# A nanobody against a Trm112p-like protein

The starting design is a 121-residue nanobody that sits against a helix near the amino terminus of its target, a Trm112p-like protein from Nitrososphaerota, and reaches onto the neighboring loops. Every structure and outcome here is a computed prediction, not a laboratory measurement.

Target sequence: MNKTMIDILACPIDKNHPLELFEIKEKENVVSEGALFCPKCSRFYPIIEEIPIMLPDELRDKKQEIQFLENFKDKLPEKIITKANPWHL

Starting nanobody: EVQLVESGGRLVRTGGSLRLSCAASGFLFDNSSVGWFRQAPGKEREVVAAIFWDGSGEWHADFVKGRFTISRDNAKNTVYLQMNSLKPEDTAVYYCAAVDFDERGITSQYWGQGTQVTVSS

Structure prediction before any mutation:
Amino acid sequence: MNKTMIDILACPIDKNHPLELFEIKEKENVVSEGALFCPKCSRFYPIIEEIPIMLPDELRDKKQEIQFLENFKDKLPEKIITKANPWHL
Amino acid sequence: EVQLVESGGRLVRTGGSLRLSCAASGFLFDNSSVGWFRQAPGKEREVVAAIFWDGSGEWHADFVKGRFTISRDNAKNTVYLQMNSLKPEDTAVYYCAAVDFDERGITSQYWGQGTQVTVSS
């Protein structure tokens, strides 16, 4: 995800803007791995292979997202890893 | 082929008004977030206004509130920026940008080539 594009994104659930960006990997202003976080509803949205996966809860893949949190638990803040919606570690 | 084409940038006097247009081809704005950005010489590109993909509303930066208005016409596949009470500090290249969504998240990110707005004193 190009970091500039965050400025035209809003939470798909509660429409909150801006979202918070947490970068795990970046190259040339493109975040290849990271997370978006809505401070209003505490939902996170993973960025995988440069794509922010911004889905309503019923369409999300829980197994994949729990694995994402396990993989990056040392690189993301506690509000995502242990407290986020719709699920956490 | 996907394109975003901005138009309407020109020289205007301080206090004047100008309307920018951004027309999309190759995809529909119906399920896209669209924004206007600007970049003045020697400065970083900054967001001016946005319309979000779900039709939930518009957002305007504080430095343009009350002066600029973003709007979308889905039937024409076009987004507008109405600029009123223009100031010399509004002089910049204005860019239209869009993100398009699918069932997995954001599928594409597009930029226009920009349109020059110059505000003279």

Residues are numbered sequentially along each chain, not by an antibody scheme. On the target helix, M5 meets binder A97, V99, Q109 and W111, while I8 lies among binder S33, F37, A50, F52 and V99. CDR2 extends toward target A10, K15 and H17, and CDR3 covers target L9, P52 and M54. Each round mutates the parent, the best design so far, and is judged against it.

## CDR3 and the edges of the site

Round 1 makes S56R/V99W, and the variant is predicted to be a far worse binder than the parent. In the parent, S56 of CDR2 rests against target K15, and V99 of CDR3 against target M5 and I8. The variant cannot be placed reliably. Arginine may be repelled by the lysine, and tryptophan may crowd the helix, but the two effects cannot be separated.

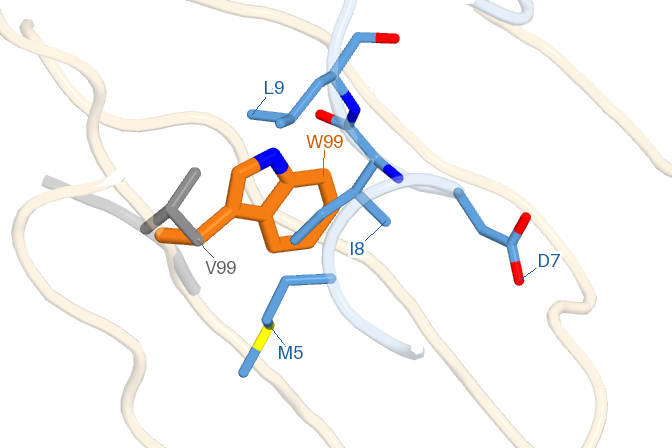
V99W near target M5, D7, I8 and L9, with the variant laid onto the parent's pose, the old side chain gray, the new one orange and target residues blue. The close-ups each come from a single predicted structure, whose polar contacts are dashed; the text goes by what most predictions agree on, which may be fewer bonds.

Next to the parent, the V99A/R104K variant of round 2 is expected to bind about equally well. Alanine gives up valine's packing and only grazes target I8 and L9. Binder R104 merely skirts the target loop from I51 to L55, and lysine keeps the charge while brushing only L55. A smaller side chain at 99 thus seems tolerable, at least in this pairing. The parent stays.

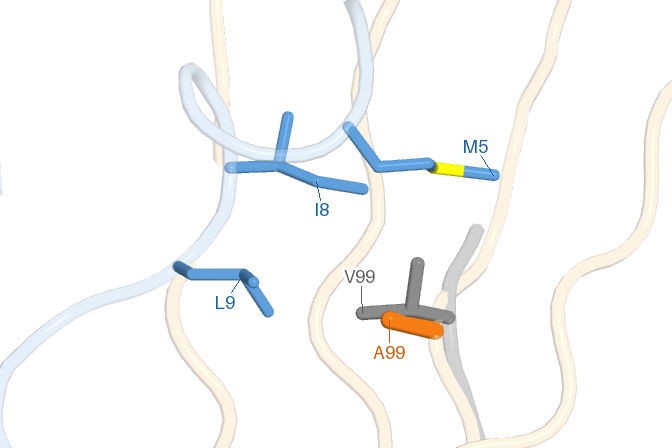
V99A beside target M5, I8 and L9.

Round 3 looks at G105E, and the prediction is reduced binding. This CDR3 glycine lies just within reach of target residues P52 to L55, and the glutamate variant has no dependable modelled position. There may be little room for a charged side chain along that nonpolar stretch, or CDR3 may need glycine's backbone freedom.

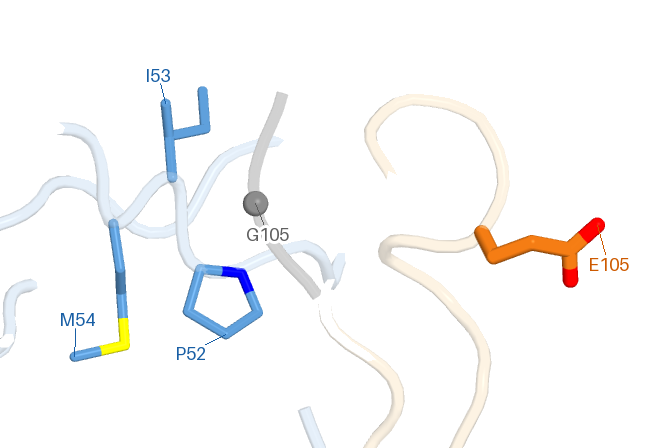
G105E laid onto the parent's pose, with target P52, I53 and M54.

In round 4, N31D/Q109D gives a far worse predicted binder than the parent. N31 of CDR1 has no lasting contact with the target, whereas Q109 lies against target M5 and hydrogen-bonds to the backbone of target N2. How the variant sits is uncertain. Aspartate is one carbon shorter than glutamine and may fall short of that backbone, although N31D could also contribute.

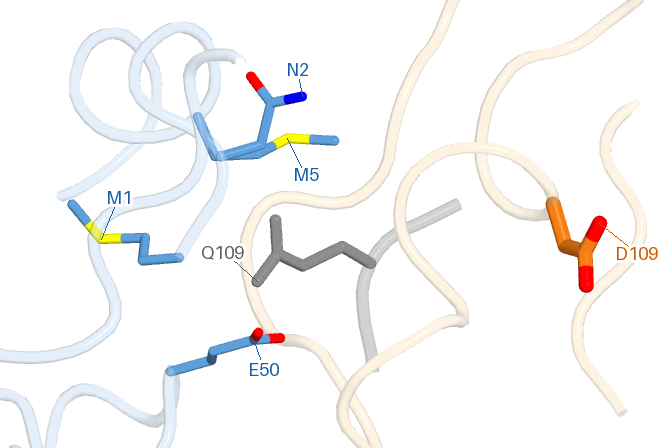
Q109D laid onto the parent's pose, with target M1, N2, M5 and E50.

## The surface around target I8

Compared with the parent, F52H/A97F in round 5 is computed to bind far worse. Binder F52 spreads its ring over target I8, L9, A10 and H17, and the small A97 touches target M5. No trustworthy arrangement emerges for the variant. Histidine offers a smaller, more polar ring, and phenylalanine at 97 may take space the methionine needs; either could account for the loss.

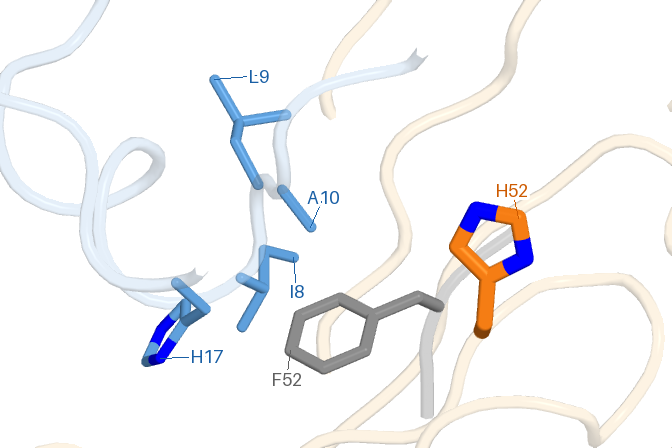
F52H laid onto the parent's pose, with target I8, L9, A10 and H17.

Round 6 tests V34Y/A50V, which is predicted to reduce binding. A50 of CDR2 sits directly against target I8, which V34 of CDR1 hardly reaches. The variant's contacts are unresolved. Both mutations add bulk, so valine may crowd I8, or tyrosine may disturb the nanobody's own packing.

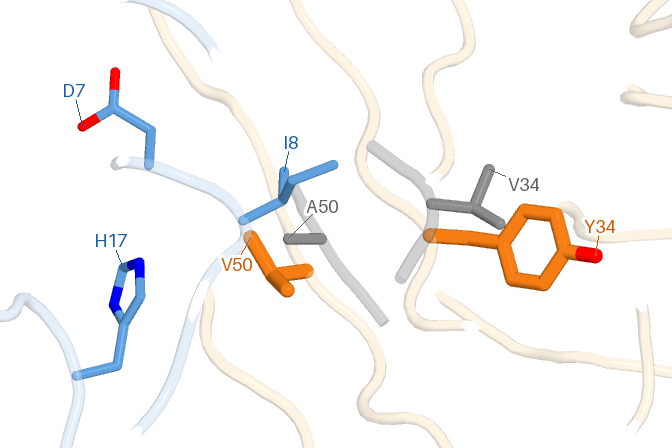
V34Y/A50V with target D7, I8 and H17.

V34P alone, in round 7, makes a worse predicted binder than the parent. Valine's marginal contact with target I8 does not explain this, and the variant's placement is unclear. Proline lacks a backbone NH and restricts the chain, so it may distort the strand beside binder S33, which hydrogen-bonds to the target.

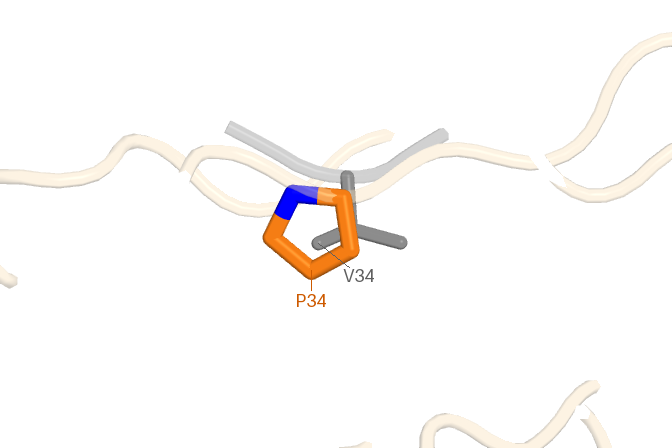
V34P, with no target residue close enough to be drawn.

## The target's amino terminus and flanking loops

Next to the parent, the Q109E variant of round 8 is predicted to bind better. Glutamate keeps the hydrogen bond to the backbone of target N2 and the contact with M5, and now also packs against N2. It has glutamine's reach, and its negative charge plausibly suits the start of a helix, where backbone NH groups lack partners. This variant becomes the parent.

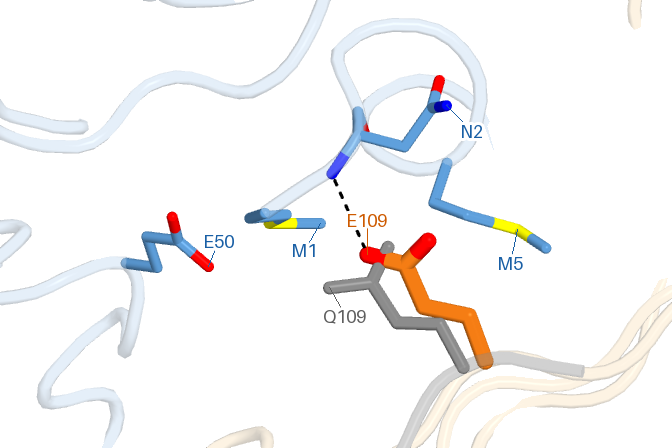
Q109E with target M1, N2, M5 and E50.

Round 9 examines I106W/E109N, and the prediction is greatly reduced binding. In the parent, I106 nestles against target L9, P52 and M54 and shares a backbone hydrogen bond with P52, while E109 holds target N2 and M5. The variant finds no well-defined seat. Tryptophan may be too large for the space at 106, and asparagine gives up both length and charge at 109.

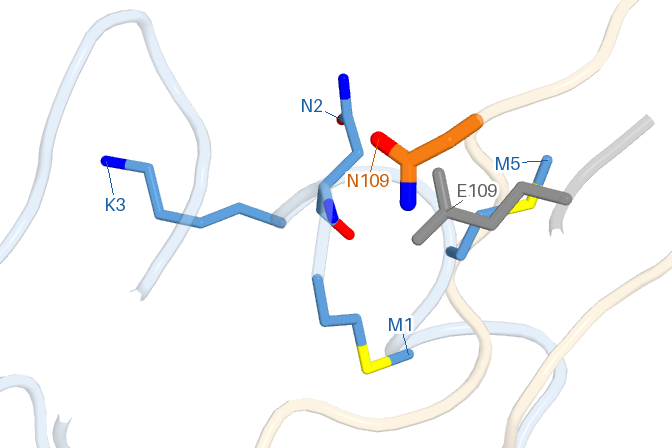
E109N laid onto the parent's pose, with target M1, N2, K3 and M5.

The D30E/F52Y/E109Q variant of round 10 is modelled as a far worse binder than the parent. Binder D30 makes no consistent target contact, F52 now leans on target A10, and E109 meets target N2 and M5; the new contacts cannot be read with confidence. E109Q undoes the gain of round 8 and probably explains some of the loss. Tyrosine's added hydroxyl may also fit poorly, but neither it nor D30E is tested alone.

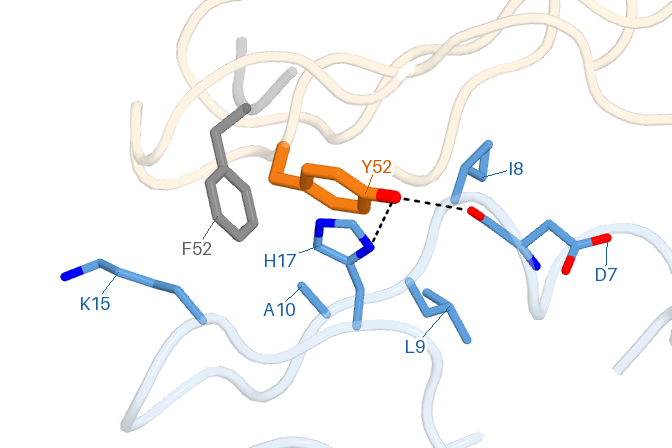
F52Y with target D7, I8, L9, A10, K15 and H17.

## The helix face and the loop at target I51

Against the parent, S33I/R104Q/I106L in round 11 is expected to bind better. Serine 33 touches target I8 and hydrogen-bonds to its backbone; isoleucine trades that bond for nonpolar contact with both I8 and L9. Binder Q104 loses arginine's faint contacts, and L106 only brushes target I51, without isoleucine's packing or backbone bond to P52.

Elsewhere, binder F37, V47 and V99 gain contacts with target M5, I8 and M1, respectively. Closer packing around the helix appears to outweigh a looser hold on the loop, though no single mutation can take the credit. All three are carried forward.

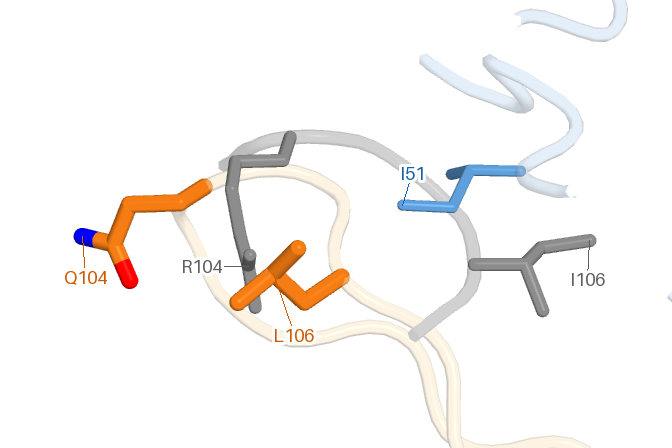
R104Q/I106L near target I51, with the previous binder laid onto the new pose.

Round 12 introduces W59N/G105F/L106N, which is predicted to weaken binding sharply. W59 of CDR2 covers target I8 and H17, while binder G105 and L106 lie at the fringe of target I51. The variant has no reliable docking position. Asparagine is unlikely to replace tryptophan's broad surface, and losing the glycine may hurt as it does in round 3. L106N also removes a nonpolar side chain.

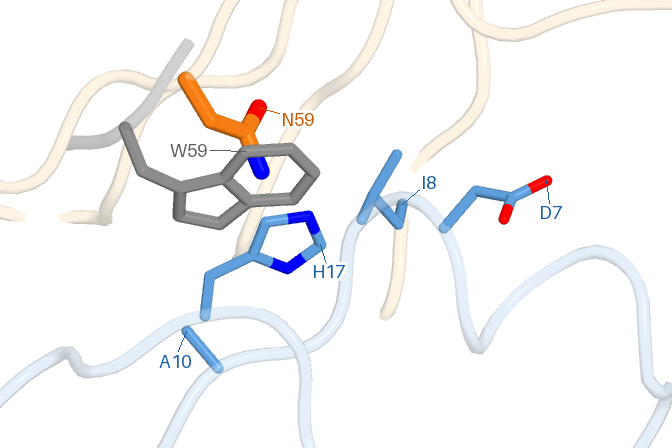
W59N with target D7, I8, A10 and H17.

In round 13, V99W/L106Y yields a far worse predicted binder than the parent. Valine 99 contacts target M1, M5 and L9, whereas tryptophan contacts M5 and I8. Tyrosine 106 settles against target I51, which leucine scarcely reaches. Meanwhile, binder F37 loses target T4 and M5, and binder A97 loses M5. The larger rings may lever the helix away from the nanobody, a reading consistent with V99W in round 1.

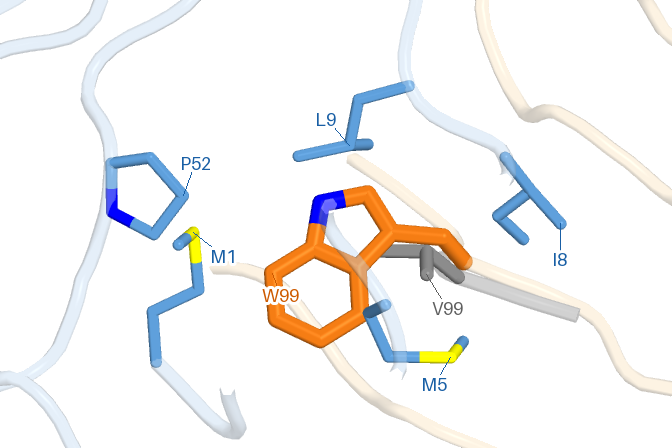
V99W with target M1, M5, I8, L9 and P52.

Next to the parent, the F29S/T107P variant of round 14 is computed to bind better. Binder position 29 has no persistent target contact before or after. Threonine 107 lies against target M1 and P52, whereas proline lies against I51. Binder L106 now packs there too, and V99 loses target L9. Proline may hold CDR3 in a shape that suits I51, although an indirect effect of F29S remains possible. Both mutations join the parent.

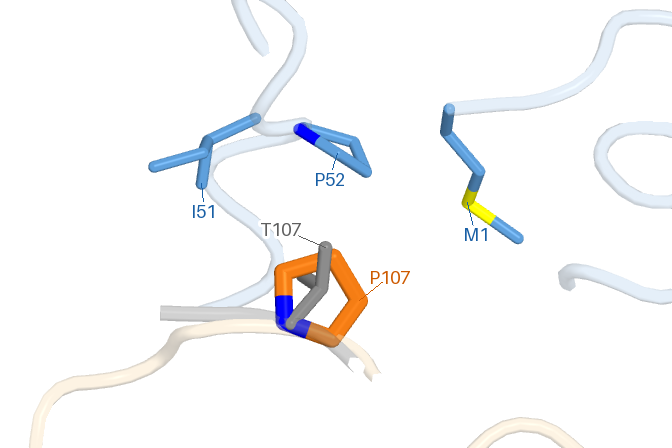
T107P with target M1, I51 and P52.

Round 15 looks at I33L, and the prediction is essentially unchanged binding. Leucine meets target I8 and L9 just as isoleucine does, suggesting that nonpolar bulk matters more here than branching. Binder W59 gains a hydrogen bond to the backbone of target I8, with no evident net benefit. The parent keeps I33.

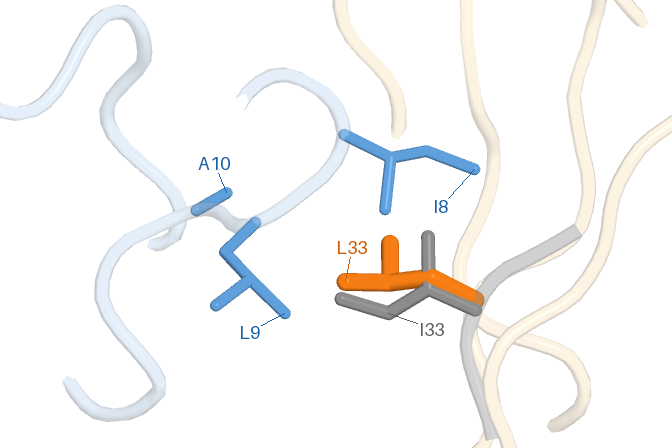
I33L with target I8, L9 and A10.

The G35I/A97H/Y110L variant of round 16 is a far worse predicted binder than the parent. Binder A97 sits against target M5, while G35 and Y110 only skim target I8 and M5, respectively. The variant's position on the target is unresolved. Larger residues at 35 and 97 may fill the space that receives the helix, as suspected for A97F, while the part played by Y110L is unknown.

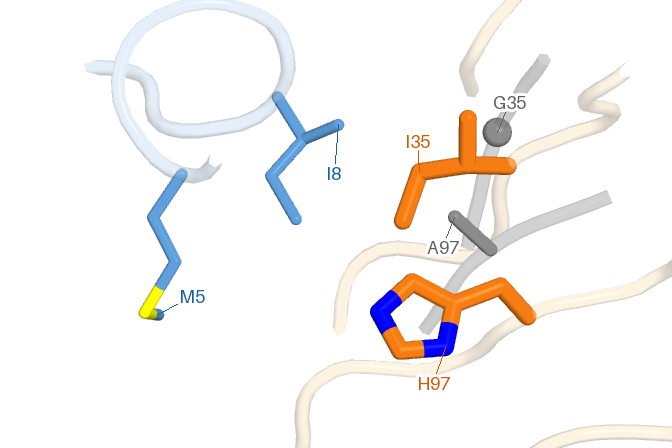
G35I/A97H with target M5 and I8.

## The interface as a whole

The best design of the series is the round 14 variant, which differs from the start by F29S/S33I/R104Q/I106L/T107P/Q109E. It is predicted to bind far better than the start, and its interface is modelled with confidence.

Final nanobody: EVQLVESGGRLVRTGGSLRLSCAASGFLSDNSIVGWFRQAPGKEREVVAAIFWDGSGEWHADFVKGRFTISRDNAKNTVYLQMNSLKPEDTAVYYCAAVDFDEQGLPSEYWGQGTQVTVSS

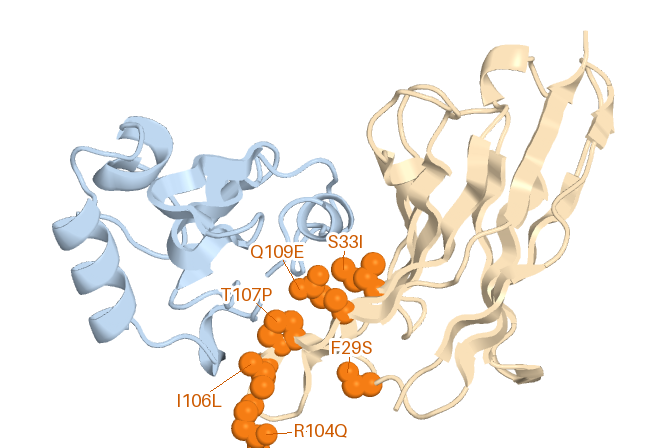
The whole final complex, with the target pale blue, the binder pale orange and side chains that differ from the start as orange spheres.

The predictions favor a close-fitting nonpolar surface around target M5 and I8. Binder F37, A97, V99 and W111 surround the methionine, and I33, F37, V47, A50 and W59 surround the isoleucine, with leucine serving about as well at 33. The clearest polar preference is glutamate at 109, long enough to reach the backbone of target N2. On the flanks, the favored design sets F52 against target A10 and K15, hydrogen-bonds S56 to K15, lays F101 over target L9, P52 and M54, and brings L106 and P107 onto target I51.

The predictions argue against proline at binder position 34 and glutamate in place of G105, each tested alone. Less directly, because the mutations come in combinations, they disfavor added bulk at 35, 50, 97 and 99, large rings at 106, shorter side chains at 109, arginine at 56 beside target K15, and replacement of F52 or W59. They favor keeping small residues where the helix sits closest, with larger nonpolar side chains around it.